Designing a minibinder against a bacterial FAD-binding FR-type domain-containing protein

An arginine on a strand, with glutamates and a methionine nearby, marks this site on a bacterial FAD-binding FR-type domain-containing protein.

Target sequence: MAQTIQLLMSTPVTHDTKRLVFTRPDDFDFTPGQGVELAIDLPEWRDEKRPFTPTSLRSDRVLEFTIKGYADHDGMTKKLHTLQPGATLTISEPFGTIAYRGPGVFVAGGAGITPFIAILRELAQAGTIARHSLIFSNKTPANIICQQELMAYLGERCCFTCTGESAPGLASRRVDEKFLAEKISDFGQNFYVCGPPGFTEAVMAALESLGADPQHLVFEE

Starting minibinder, 65 residues: MKDEKELFKEIQKEYYKVLDYLIAKGNKKAIKNLKKVKKLIKKVPKKNLFQADIIMKEILRLVGD

The two are predicted to dock like this:
Amino acid sequence: MAQTIQLLMSTPVTHDTKRLVFTRPDDFDFTPGQGVELAIDLPEWRDEKRPFTPTSLRSDRVLEFTIKGYADHDGMTKKLHTLQPGATLTISEPFGTIAYRGPGVFVAGGAGITPFIAILRELAQAGTIARHSLIFSNKTPANIICQQELMAYLGERCCFTCTGESAPGLASRRVDEKFLAEKISDFGQNFYVCGPPGFTEAVMAALESLGADPQHLVFEE
Amino acid sequence: MKDEKELFKEIQKEYYKVLDYLIAKGNKKAIKNLKKVKKLIKKVPKKNLFQADIIMKEILRLVGD
Repeated sequence: MAQTIQLLMSTPVTHDTKRLVFTRPDDFDFTPGQGVELAIDLPEWRDEKRPFTPTSLRSDRVLEFTIKGYADHDGMTKKLHTLQPGATLTISEPFGTIAYRGPGVFVAGGAGITPFIAILRELAQAGTIARHSLIFSNKTPANIICQQELMAYLGERCCFTCTGESAPGLASRRVDEKFLAEKISDFGQNFYVCGPPGFTEAVMAALESLGADPQHLVFEE
Repeated sequence: MKDEKELFKEIQKEYYKVLDYLIAKGNKKAIKNLKKVKKLIKKVPKKNLFQADIIMKEILRLVGD
């Protein structure tokens, strides 16, 4: 059954994305990469459930989510961005989406980075992040969620590309087969892919074409 | 530069809202650590969201979550 959580803090991370921090139920356990359904616990919003991935560590005593607002087609996320401390949400039991299976490459588009944030934070905390890399595609540099944090963990193993704007020190290319072939030398490793459906589908097809083993492709739509 | 300063002012404002909420709820750790938490909020950096997040985590640890 769904449980209740209370909003503690809401802070911006980009112009359209906020970090929302909630109380954590005592018996709530999750594995990084799992999703939950959240709903605002108000009469008009209780049936507007949406899936999100916790971005906090399983060792944290709070639950954190990194949520992009879609004001033009998802009023629930717009409403979420207006909530003040003390607001109540319902949270489902965790369900599996992305399962970490070992070293490899994370390929994210936009808000698709969110299933990877808790995984990367846990790897960094454990000191086991060295054999991981990230390719992170966004439309503009202003859209890059957690850029400074990701650079701190991965350094040169972190590649940012922006498809709608050029910027110093960032690639400006689409993540296609040619791009992946230039950035990746070992297609026998694990690949974790998350982003919008068009992005995910294209990246998965490109990786398979380049020889990636389907059993090592881990994705979420 | 100006947009970045406004972002960090908003972050700092939200940290004060958390403190006010916890005090209003009678949170004993927030009351006990009031001065320490206020000092941390004043340290919120003007240019690094990752360092701001580290301060947030310390504040949350001090108030018992």

That arginine is target Arg19, which faces the binder's third helix. The binder's first helix lies along target Met9 to Pro12. All substitutions are in the binder, and each variant is compared with the working design, the best so far. Every structure and outcome here is computed, and none has been confirmed by experiment.

Problem 1. What do I11T, V18M, F50K and L60K do to the starting design? Solution. Predicted binding is about the same, and the start remains the working design. Binder position 11 loses target Pro12, and position 50 loses target Glu149, Ala152 and Tyr153. Binder Met18 adds target Leu8, perhaps compensating, while binder Lys60 still rests on target Val62.

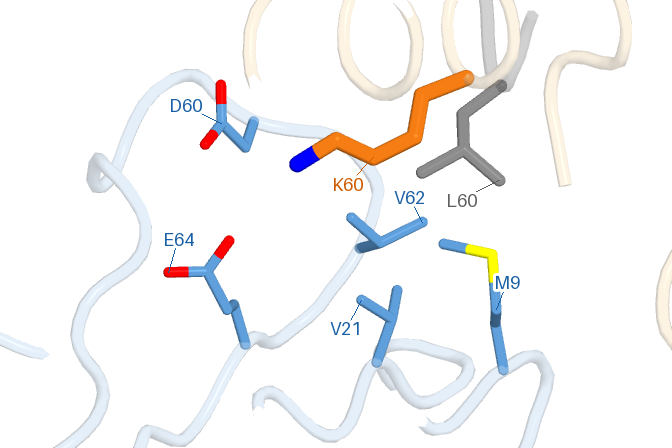
L60K near target Met9, Val21 and Val62, with the old side chain gray, the new one orange and target residues blue. These views use one predicted model apiece and draw its polar contacts as dashes; the description keeps to bonds found in a majority of the models.

Problem 2. How do E14N, N48S, F50Q and D65E fare together? Solution. The variant is predicted to bind worse. Binder Glu14 originally lies against target Ser10 and Thr11, and binder Phe50 against the helical patch around target Tyr153. Losing either may matter, but the variant cannot be placed reliably.

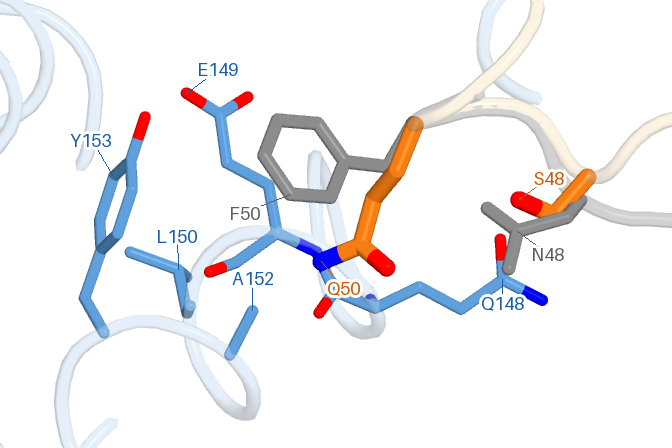
F50Q and N48S, overlaid on the earlier pose, near target Gln148, Glu149 and Tyr153.

Problem 3. What follows from E14K alone? Solution. Predicted binding worsens. The substitution reverses a charge beside target Ser10 and Thr11. Repulsion from nearby target Lys18 is plausible, though the new contacts are uncertain.

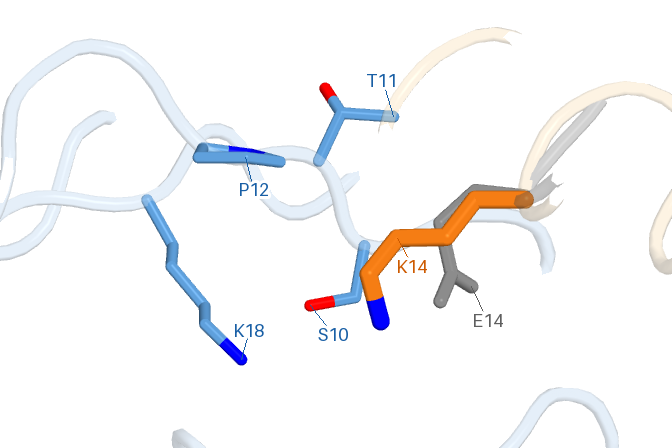
E14K beside target Ser10, Thr11 and Lys18.

Problem 4. What is the effect of D53Q, M56I, K57T and D65E? Solution. This set is predicted to bind worse. It removes binder Asp53, which forms a salt bridge with target Arg19, and binder Met56, whose flexible chain fits against target Met9, Arg19 and Val21. With no dependable structure, the cause stays open.

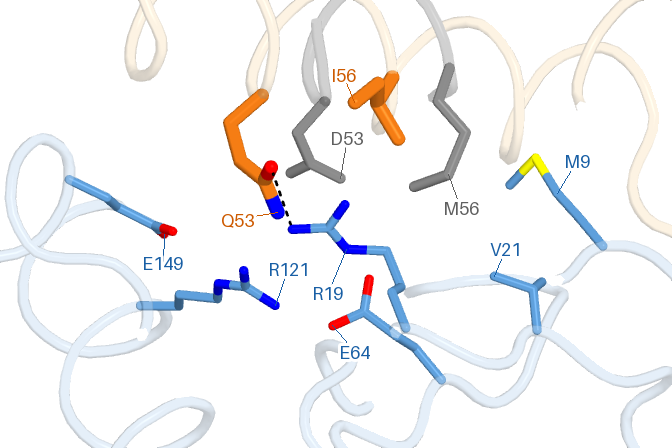
D53Q and M56I near target Met9, Arg19 and Val21.

Problem 5. How does a variant with Y15R, K17E, K25M and K57Q compare? Solution. It is predicted to bind far worse. In the working design, binder Tyr15 covers target Met9 and Thr11, and binder Lys17 hydrogen bonds to target Gln84. Trading the ring for a charge may be costly, but the substitutions are not separated and the new arrangement is unclear.

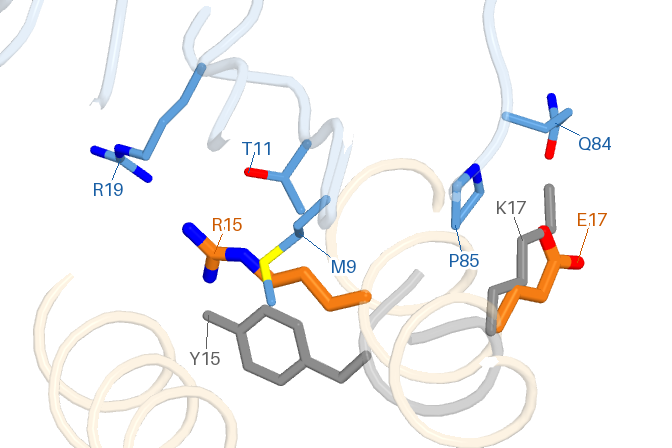
Y15R and K17E, overlaid on the earlier pose, near target Met9, Thr11 and Gln84.

Problem 6. What does E10F do? Solution. The design is predicted to bind worse. Binder Glu10 rests on target Pro12, and although aromatic rings often suit proline, no reliable placement emerges for this variant. An attraction to nearby target Lys18 may be lost.

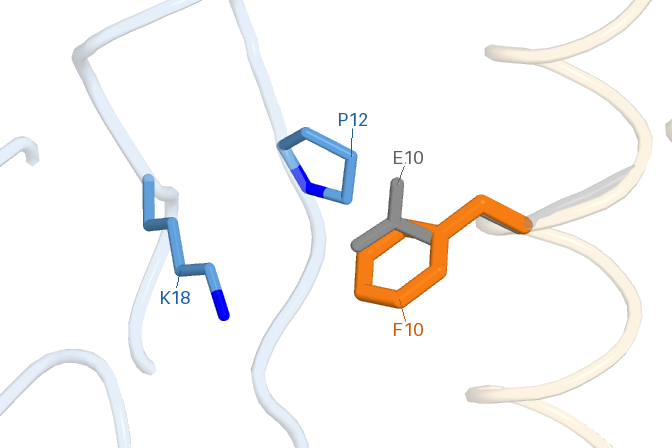
E10F beside target Pro12 and Lys18.

Problem 7. What happens with D53Y? Solution. The variant is predicted to bind far better and becomes the working design. Binder Asp53 pairs with target Arg19 but sits near the like charges of target Glu64 and Glu149. Tyrosine lies against target Arg19, Glu64 and Arg121, hydrogen bonding to the latter two. Relief of repulsion and broader packing probably outweigh the lost salt bridge. Binder Val18 also gains target Leu8, and binder Phe50 gains target Gln148.

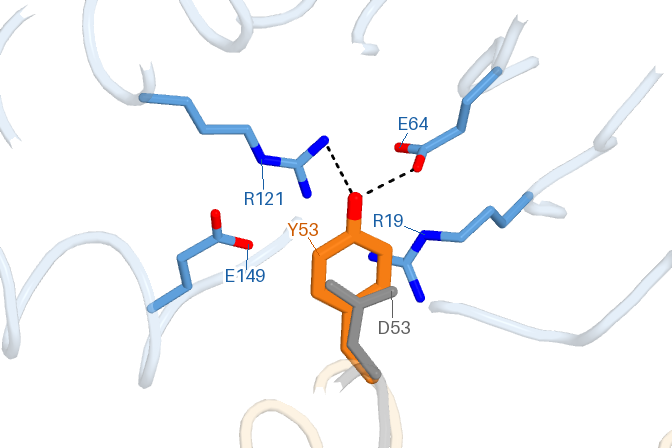
D53Y among target Arg19, Glu64, Arg121 and Glu149.

Problem 8. How does V18Q fare? Solution. It is predicted to bind worse. Binder Val18 touches target Leu8 and Met9, whereas glutamine keeps only the methionine. Its polar amide may lack a partner on this patch.

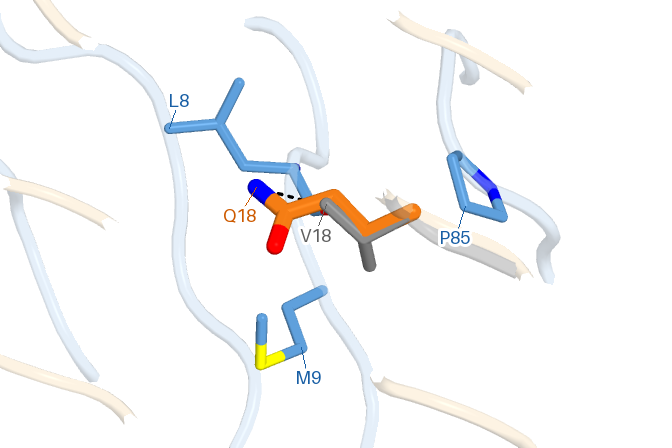
V18Q beside target Leu8, Met9 and Pro85.

Problem 9. What comes of M1S, E10V, Y21F and F50R? Solution. Predicted binding is far worse. The set alters binder residues resting on target Pro12, on target Pro85 and Gly86, and on the target's helical patch. Replacing binder Phe50 with a charge is one suspect, but there is no trustworthy structure to confirm it.

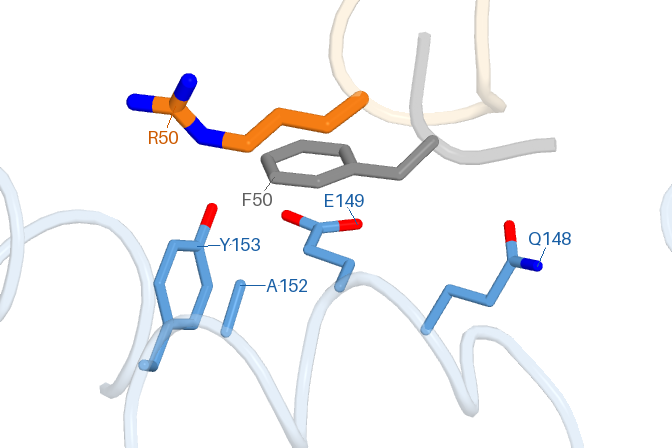
F50R near target Gln148, Glu149, Ala152 and Tyr153.

Problem 10. What is the effect of F8L? Solution. The variant is predicted to bind better, and F8L is carried forward. Neither side chain touches the target steadily, so the effect is presumably indirect, perhaps a shift in helix packing. Binder Glu4 gains a hydrogen bond to target Gln148, binder Asn48 settles against that same residue, and binder Leu7 reaches target Thr14, although binder Val18 leaves target Leu8.

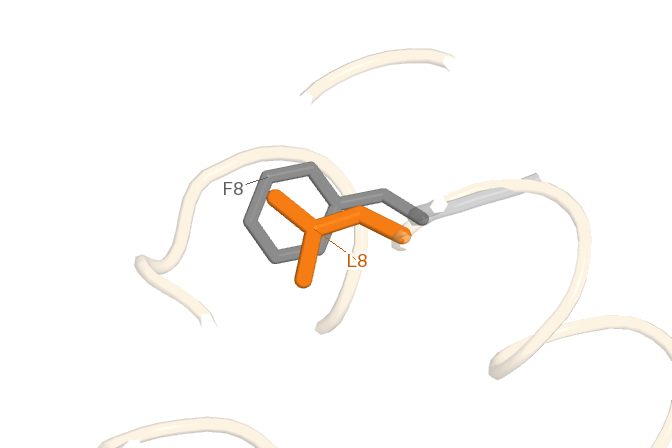
F8L, with no target residue close enough to be drawn.

Problem 11. How do F50Y, Y53K, M56I and D65E compare? Solution. Together they are predicted to bind far worse. Binder Tyr53 and its hydrogen bonds are removed, while the packing residues Phe50 and Met56 change on the same binder helix. Several disturbances may add up, though the resulting contacts are unknown.

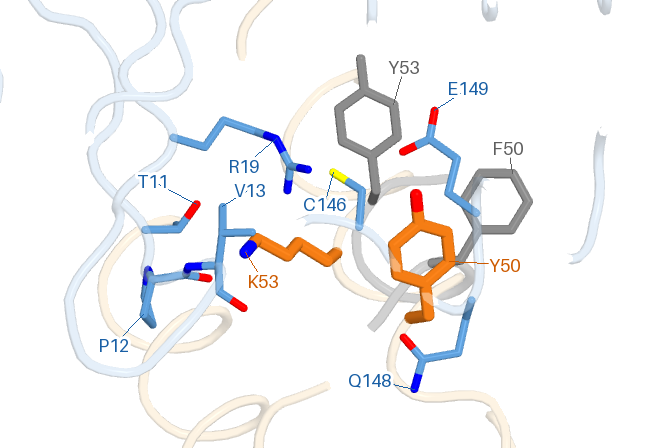
Y53K and F50Y, overlaid on the earlier pose, near target Arg19, Gln148 and Glu149.

Problem 12. What follows from K2M, L7M, Y53Q and G64L? Solution. Predicted binding is essentially unchanged, so the working design stays. Binder Gln53 hydrogen bonds to target Arg19 and Glu149 instead of Glu64 and Arg121, possibly an even trade. Binder Met7 keeps the leucine's contacts, and binder Met56 loses target Val21.

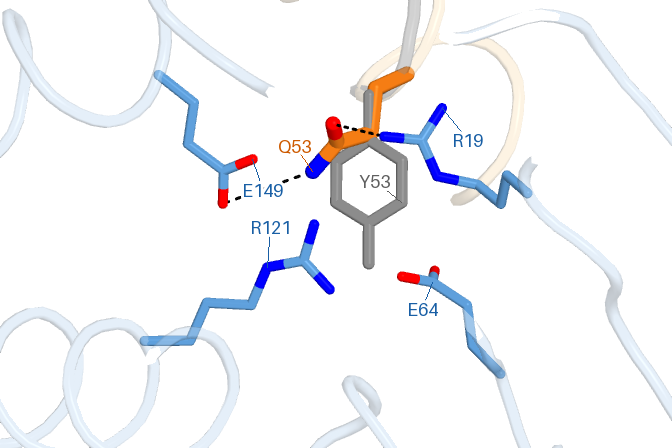
Y53Q among target Arg19, Glu64, Arg121 and Glu149.

Problem 13. What does N48K do? Solution. The design is predicted to bind far worse. Binder Asn48, in a loop, sits against target Gln148, which lysine only grazes. Binder Phe50 also loses target Tyr153, and binder Tyr53 its hydrogen bond to target Glu64, suggesting that the longer, charged side chain unsettles the adjoining helix.

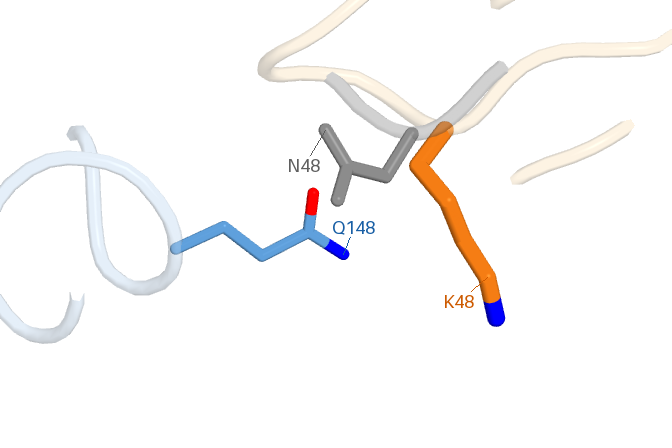
N48K beside target Gln148.

Problem 14. What happens with D3T, V18S, Y53R and G64L? Solution. The variant is predicted to bind better, and all four are carried forward. Binder Ser18 keeps target Met9 and hydrogen bonds to the backbone of target Leu8. Binder Arg53 trades the tyrosine's hydrogen bonds for a salt bridge with target Glu64, lying against target Arg19 and Arg121 despite their like charge. Binder Leu64 rests on target Arg61, which glycine only brushes, while binder Thr3 makes no steady contact. Binder Ile59 and Leu60 also gain target Met9. No single substitution can take the credit.

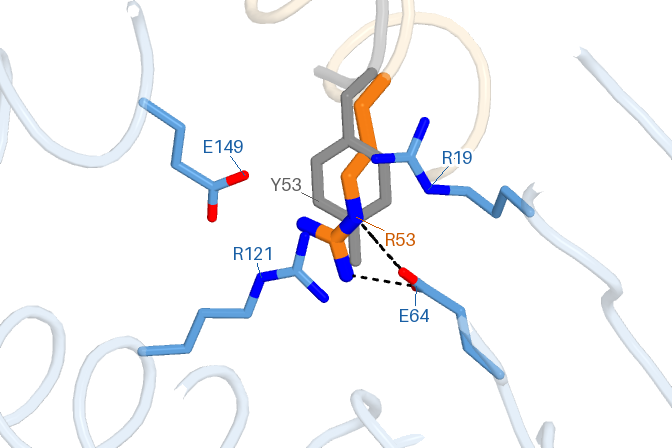
Y53R among target Arg19, Glu64, Arg121 and Glu149.

Problem 15. How does L49Q fare? Solution. Predicted binding holds level, and leucine stays. Binder Leu49 hydrogen bonds through the backbone to target Gln148, whereas glutamine touches target Val13 and bonds to its backbone. Contacts lost elsewhere, with target Thr14 and Met9, may offset this.

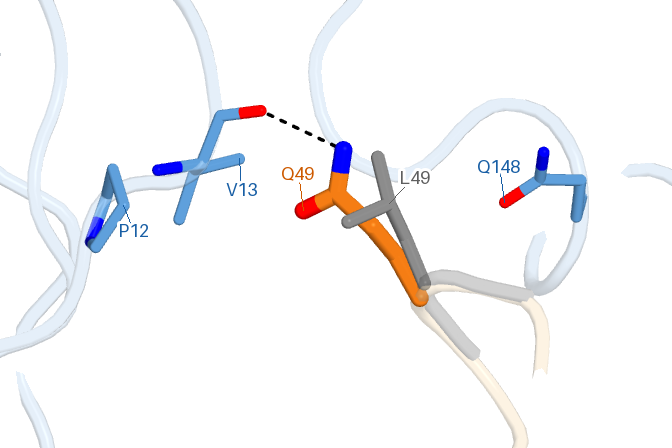
L49Q near target Pro12, Val13 and Gln148.

Problem 16. What comes of S18Y? Solution. The variant is predicted to bind about as well and is not kept. Tyrosine replaces the serine's hydrogen bond to target Leu8 with packing and retains target Met9, apparently a comparable way to occupy this spot.

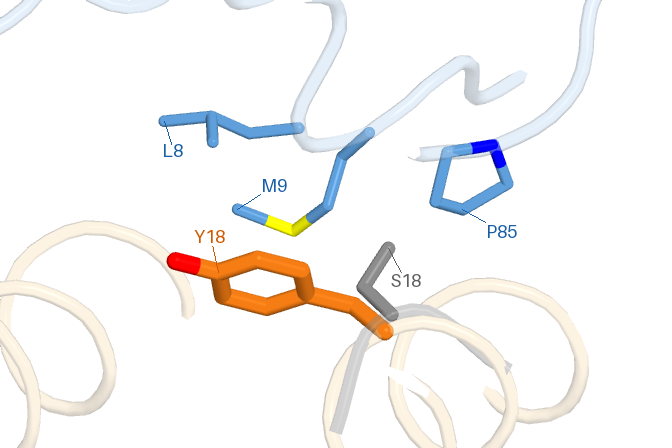
S18Y beside target Leu8, Met9 and Pro85.

Problem 17. What is the effect of L49F? Solution. There is no clear change in predicted binding, so the working design stands. Packing against target Gln148 replaces the backbone hydrogen bond to it, and the larger ring seems to offer no net advantage.

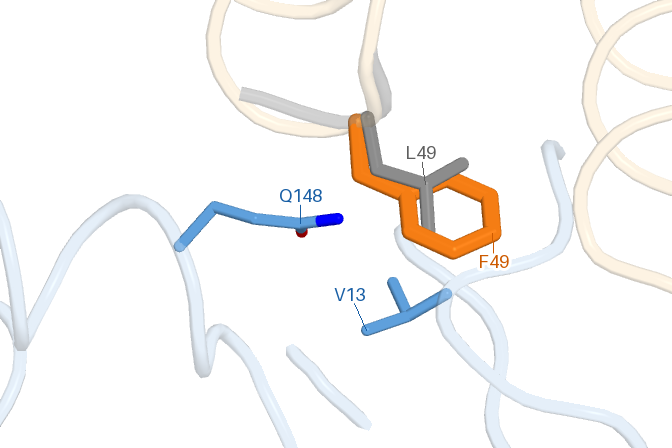
L49F near target Val13 and Gln148.

The best design overall is variant 14, which differs from the start by D3T, F8L, V18S, D53R and G64L. It is predicted to bind far better than the start, with a confidently modelled interface.

Final sequence: MKTEKELLKEIQKEYYKSLDYLIAKGNKKAIKNLKKVKKLIKKVPKKNLFQARIIMKEILRLVLD

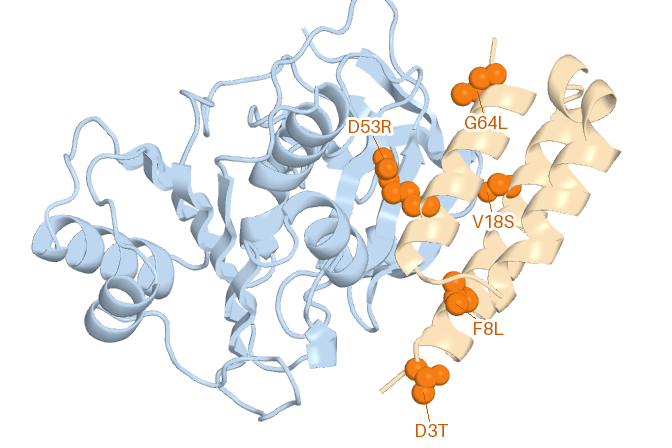
The final complex, with the target pale blue, the binder pale orange and side chains that differ from the start as orange spheres.

The predictions favor a binder whose position 53 can both pack and form polar bonds among target Arg19, Glu64 and Arg121. Tyrosine has the clearest support, while arginine and glutamine serve in some combinations. Aspartate is disfavored, and lysine appears only in a set that fares poorly. Around target Met9, they favor a largely nonpolar cover from binder Tyr15, Met56, Ile59 and Leu60, with serine or tyrosine about equally suitable at position 18. At the target's helical patch they favor binder Asn48 and probably Phe50, though the latter is never changed alone and one combination tolerates lysine there.

Away from the interface, binder position 8 does better with leucine than phenylalanine, and at the interface position 49 accepts varied side chains. The substitutions to avoid, each predicted to weaken binding on its own, are phenylalanine for binder Glu10, lysine for binder Glu14, glutamine at binder position 18 and, above all, lysine for binder Asn48.